Side-chain swaps in a minibinder against an Enterococcus Spx/MgsR protein

The target is an Enterococcus Spx/MgsR family RNA polymerase-binding regulatory protein, or possibly one domain of it: MQNILFSVAGNKSCTEVSKWLTNHDIPFIERRISTASPLKSKELFNLLSISQNGFEDIIKRNITHIKINEKDVSIEDLTTNELVSIIINNPAIFKTPILTTSDKILTGFKINELEDFFAKNKNDSNA

The starting binder is a 64-residue minibinder: DYLTDIVDNYLAAVKEEYPGYSHEEIFDILERRIKEFAATSNFTDEEKEVMLLYVKVGRKFGIK

Predicted structure:
Amino acid sequence: MQNILFSVAGNKSCTEVSKWLTNHDIPFIERRISTASPLKSKELFNLLSISQNGFEDIIKRNITHIKINEKDVSIEDLTTNELVSIIINNPAIFKTPILTTSDKILTGFKINELEDFFAKNKNDSNA
Amino acid sequence: DYLTDIVDNYLAAVKEEYPGYSHEEIFDILERRIKEFAATSNFTDEEKEVMLLYVKVGRKFGIK
């Protein structure tokens, strides 16, 4: 019941996933993230809590440094709190589309992975 | 973030009070203290949930 598609505008993969879900009659909420409607801390912590590898699953791999106070800082050198503050306000940093249920997350995926995510997850405990 | 700052401060205090405790022992204590603090404060249910989710994330992946 709680399928959420986190998306950004102008992303072809996000559009394709949205169409795939609609065409397969899978109900979902589309949570569009943007600078005007940034990801909330609660949303981020939820994503992290159900992820297998934490930030690595959620942040694009090519993002290794971020500017903080006129300084180029490695993501690896940031405190968790600092990293959270920065990425929440930068929707381009996320591996969108991000698809979640109550206890599962799929990021950095191809459309053909969606069949496995929904059809073969019957062992889901019905949360 | 104000709520994550609170959790960070509690974690630092727990680590200082219990040097040599395991990661899981530290986070068991942290979780209990955050629950107690939230129960005696005027935080909304959502704010309490944010703090406990952050504790959960920290237990799973570490808080740096």

The site takes in a target helix carrying Lys42, Phe45, Leu48 and Ser49, the following loop from Ser51 to Gly54, and a second stretch from Glu76 to Ser85. The binder lays its third helix along that helix and loop, while its first helix meets the target's Phe45 and Asn81, and its last residue reaches the target's Glu76 and Thr80. All structures and binding effects here are computed, not measured.

The first design puts tyrosine in place of the binder's Lys56 and glutamine in place of its Lys64. By the model's reckoning, it binds far more weakly than the starting design. Lys56 originally rests against the target's Ser49, and Lys64 hydrogen-bonds to the target's Glu76 and Thr80. The variant cannot be placed reliably, so its contacts are unknown, and this design alone cannot divide the blame.

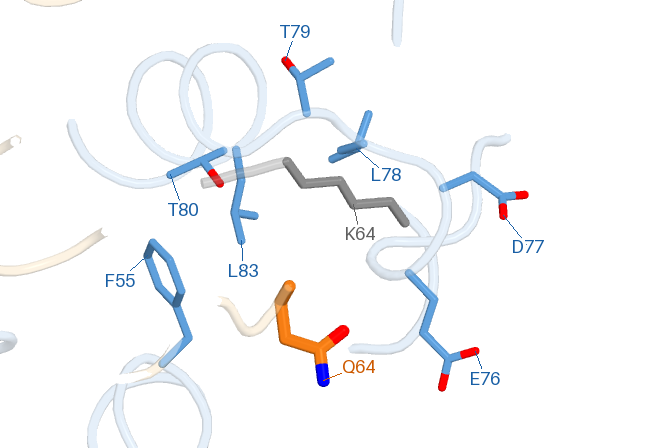
Glutamine in place of Lys64, laid onto the earlier pose near the target's Glu76 and Thr80, with the old side chain gray, the new one orange and target residues blue. Only one of the repeated predictions is pictured each time, with dashes for its possible hydrogen bonds; the text goes by what most predictions agree on, which may be fewer bonds.

Aspartate in place of Glu46 and methionine in place of Val57, again on the starting binder, give a weaker predicted binder. Asp46 forms a salt bridge with the target's Lys42, where glutamate only packed. Met57, however, touches just Leu48 of the target, whereas valine fits against Phe45, Leu48 and Ser49. Losing that compact fit may outweigh the new charge pair, though neither swap is tested alone.

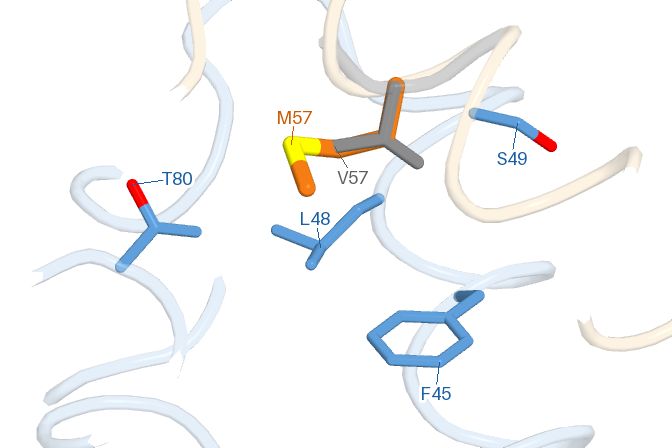
Methionine in place of Val57, beside the target's Phe45, Leu48 and Ser49.

Lysine in place of Glu46, together with histidine in place of Tyr54, seems to hurt modelled binding badly. No dependable binding arrangement emerges. Lysine would bring a positive charge up to the target's Lys42, and histidine would offer a smaller, more polar ring where tyrosine lies against the target's Phe45 and Thr80. Either could be responsible.

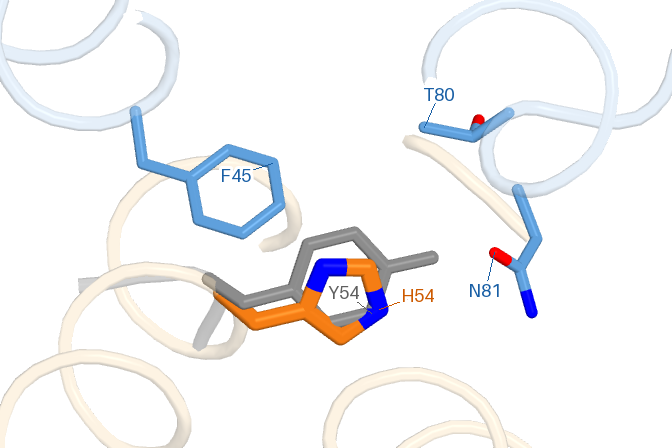
Histidine in place of Tyr54, laid onto the earlier pose near the target's Phe45, Thr80 and Asn81.

With leucine in place of Lys60, the binder's predicted affinity falls. The lysine hydrogen-bonds to the target backbone at Ser49 and Ser51, where helix gives way to loop. Leucine can only lean on Ser49, and the binder's Glu46 also loses touch with the target's Lys42. Exposed carbonyls at a helix end probably suit an amine better than a hydrocarbon.

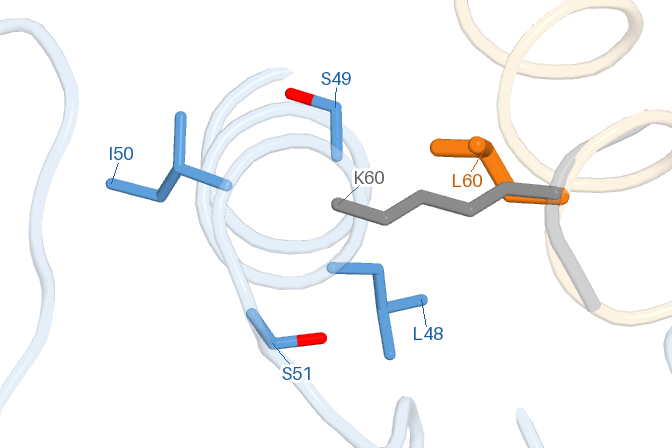
Leucine in place of Lys60, beside the target's Ser49 and Ser51.

Glutamine in place of Lys64, this time alone, compromises computed affinity. The hydrogen bonds to the target's Glu76 and Thr80 disappear, and glutamine merely grazes its Thr79. The binder's Ile63 now settles against Thr80, but its Asp8 loses a hydrogen bond to the target's Asn81. Since the Thr80 bonds came from the binder's main chain, the lysine side chain may hold the whole tail in position.

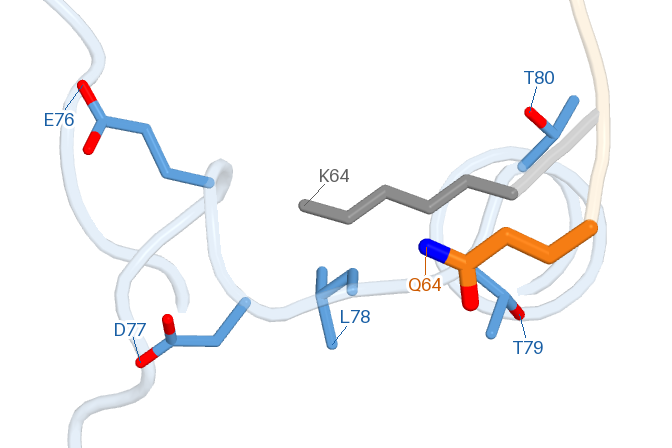
Glutamine in place of Lys64, with the target's Glu76 through Thr80.

Asparagine in place of Asp1, paired with isoleucine in place of Tyr54, makes for a worse predicted binder. Asn1 keeps a backbone hydrogen bond to the target's Asn81 and adds a bond to its Ser41, while Ile54 retains the target's Phe45 but no longer reaches Thr80. The binder's Thr4 leaves Phe45 and only packs against Asn81, and neither it nor Asp8 hydrogen-bonds there any longer. The losses apparently exceed the gains, and the starting sequence remains the best design so far.

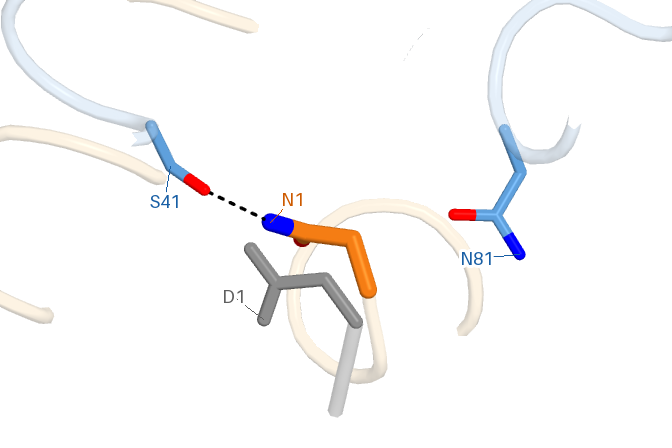
Asparagine in place of Asp1, near the target's Ser41 and Asn81.

The next design has lysine in place of Glu16, and the model reckons it a stronger binder. Neither residue at this position in the binder's first helix makes lasting contact with the target, so contacts do not explain the gain. A change in overall charge or in the helix itself is possible. The swap is carried forward.

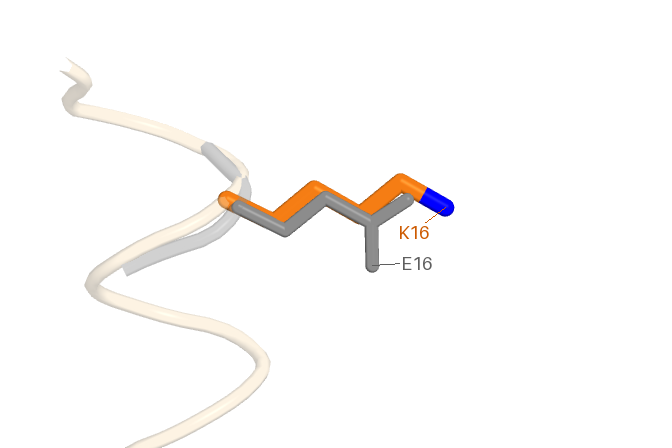
Lysine in place of Glu16, with no target residue close enough to draw.

Built on that design, the variant with methionine in place of Val50 is much the weaker binder in the prediction. Methionine lies against the target's Lys42 and Phe45 as valine does, and the binder's Thr4 gains packing on the target's Asn81. Farther along, though, the binder's Tyr54 and Lys64 let go of the target's Thr80. The longer side chain may wedge the third helix out of position.

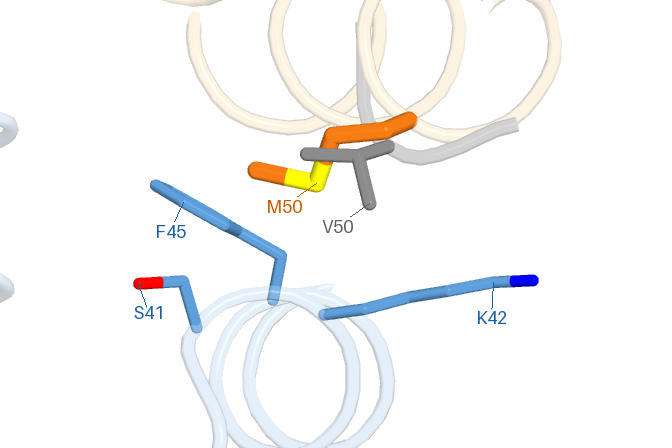
Methionine in place of Val50, beside the target's Ser41, Lys42 and Phe45.

Phenylalanine in place of Tyr54 appears to do serious harm to predicted binding. The ring still sits against the target's Phe45 and Thr80, so the contacts offer no explanation. Only the hydroxyl has gone, which suggests that it matters, perhaps for orienting the ring or suiting a partly polar environment.

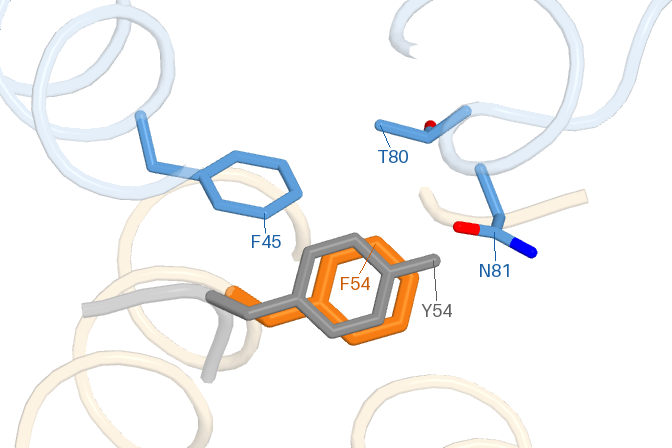
Phenylalanine in place of Tyr54, beside the target's Phe45, Thr80 and Asn81.

Putting tyrosine in place of Phe61 sharply lowers the expected affinity. Phenylalanine lies on the target loop at Gln52, Asn53 and Gly54. Tyrosine gives up Gln52 and makes hydrogen bonds to the target's Leu48, Ser51 and Gly54, while the binder's Lys64 loses its backbone bonds to the target's Thr80. Accommodating the hydroxyl may shift the ring and the tail, at a cost the new bonds cannot repay.

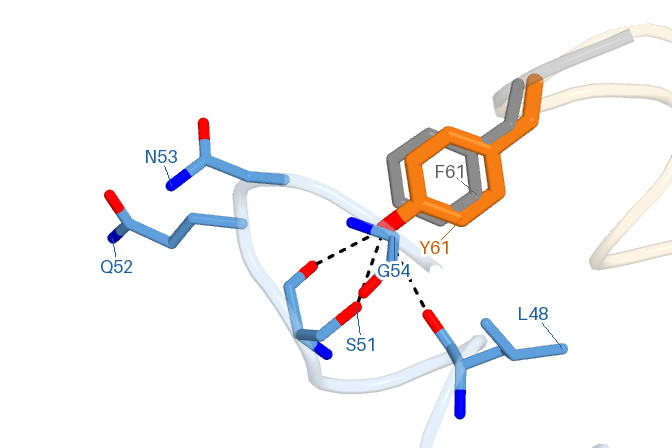
Tyrosine in place of Phe61, with the target's Leu48 and Ser51 through Gly54.

Aspartate in place of Thr4 severely compromises modelled affinity. Threonine, in the binder's first helix, touches the target's Phe45 and hydrogen-bonds to its Asn81, whereas the variant finds no convincing seat on the target. Burying a carboxylate beside an aromatic ring is the likely difficulty.

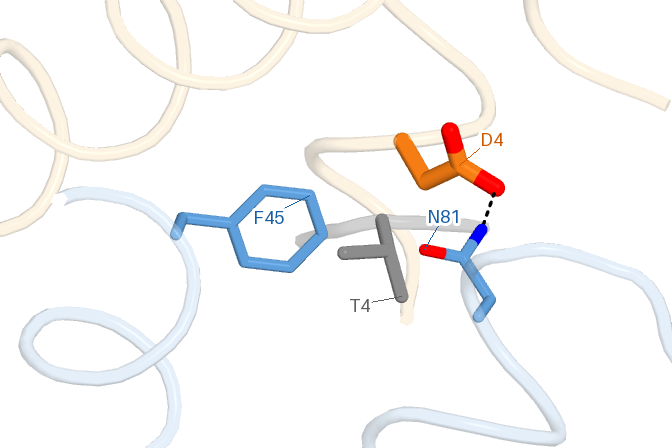
Aspartate in place of Thr4, near the target's Phe45 and Asn81.

Serine in place of Asp1 makes for a better binder in the calculation. In the best design so far, which carries only the Lys16 swap, Asp1 hydrogen-bonds to the target's Ser41. Serine just brushes the target's Asn81 and Ser85, so contacts hardly account for the gain. Shedding a negative charge might help, although the earlier asparagine, tested with a second swap, cannot confirm that. Ser1 is kept.

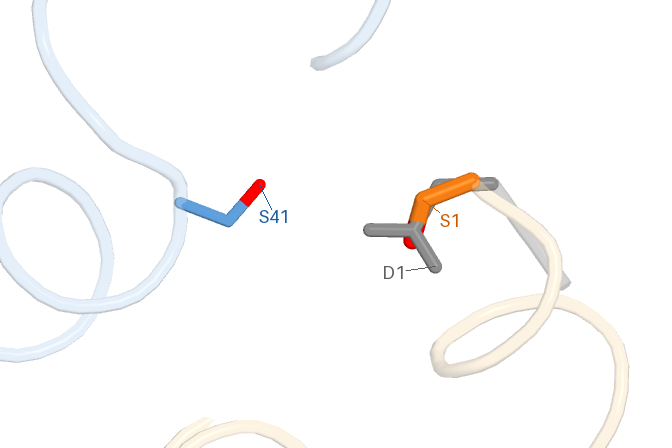
Serine in place of Asp1, near the target's Ser41.

With serine in place of Phe61, the model expects far weaker binding than for the best design so far. The ring that covered the target's Gln52 to Gly54 is gone, and the complex can no longer be modelled with confidence. Taken with the tyrosine result, this suggests that the loop favors a broad, wholly nonpolar side chain.

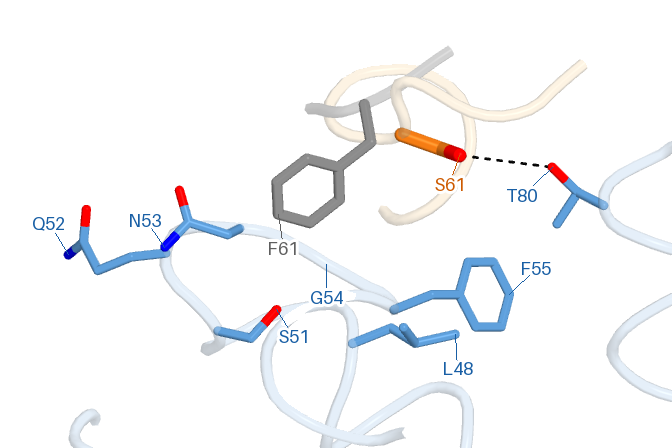
Serine in place of Phe61, near the target's Gln52, Asn53 and Gly54.

Leucine in place of Thr4 and asparagine in place of Asp5 go in together, and the result is a stronger predicted binder. Leucine trades threonine's hydrogen bond for packing across the target's Phe45, Asn81 and Val84, while Asn5 only skims Asn81, to which aspartate was hydrogen-bonded. The binder's Val50 also shifts from the target's Phe45 to its Ser41. Better burial of a nonpolar patch is a plausible reason, but the swaps are not separated, and both are carried forward.

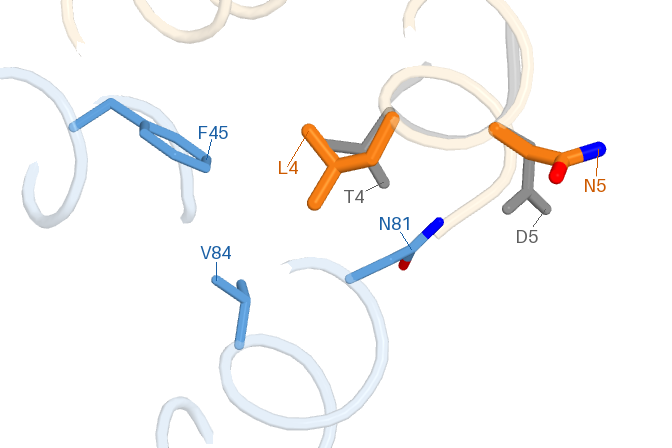
Leucine in place of Thr4 and asparagine in place of Asp5, with the target's Phe45, Asn81 and Val84.

Histidine in place of Tyr10 seems neutral for computed binding. Neither ring at this first-helix position engages the target consistently, which fits the lack of effect. The binder keeps Tyr10.

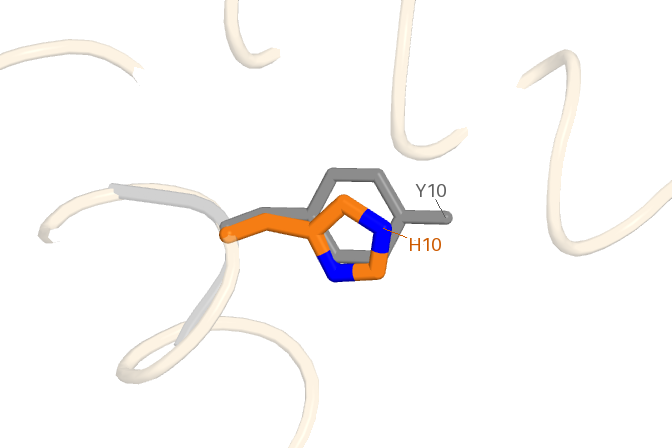
Histidine in place of Tyr10, with no target residue near enough to show.

Valine in place of the new Leu4 lowers predicted affinity. It still meets the target's Phe45 and Asn81 but falls short of Val84. The binder's Asp8 loses its hydrogen bond to Asn81, and its Val50 moves back from the target's Ser41 to Phe45. With Asn5 held constant, this supports the idea that leucine's reach matters, and leucine stays.

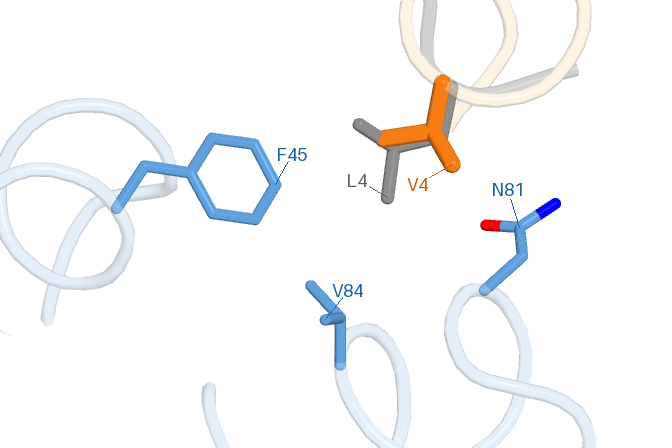
Valine in place of Leu4, beside the target's Phe45, Asn81 and Val84.

Tyrosine in place of Phe37 makes for an essentially unchanged binder in the model. The position lies in the binder's second helix and has no persistent target contact with or without the hydroxyl. The swap is not retained.

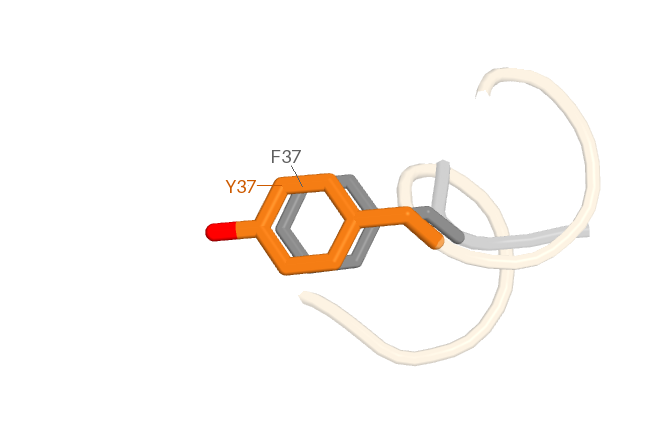
Tyrosine in place of Phe37, with no target residue close enough to draw.

The best design overall carries Ser1, Leu4, Asn5 and Lys16, has a confidently modelled interface, and is predicted to bind far better than the start: SYLLNIVDNYLAAVKKEYPGYSHEEIFDILERRIKEFAATSNFTDEEKEVMLLYVKVGRKFGIK

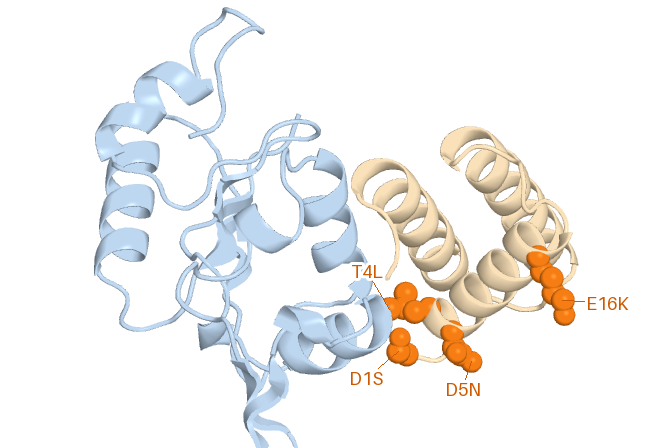
The whole final complex, with the target pale blue, the binder pale orange and the side chains that differ from the start as orange spheres.

The predictions favor a binder that surrounds the target's Phe45 with closely fitted, largely nonpolar side chains. On the binder's first helix, that means a leucine at position 4, long enough to reach the target's Val84, with Asp8 bonding to the target's Asn81. On its third helix, it means a compact valine at 50, tyrosine with its hydroxyl at 54, and phenylalanine at 61 against the target loop. The binder's Leu53 and Val57 complete the packing, though neither is tested alone. Around the edge, its Lys60 and Lys64 bond to the target backbone, and its Glu46 and Glu49 meet the target's Lys42.

The predictions disfavor an acidic or shorter residue at binder position 4, a long side chain at 50, loss of the hydroxyl at 54, a hydroxyl-bearing residue at 61, and giving up the lysine at 60 or 64. They also prefer serine at 1 and lysine at 16 to the original acidic residues, for reasons the contacts leave open. On this surface, a new hydrogen bond or salt bridge seems a poor trade if the existing fit is disturbed.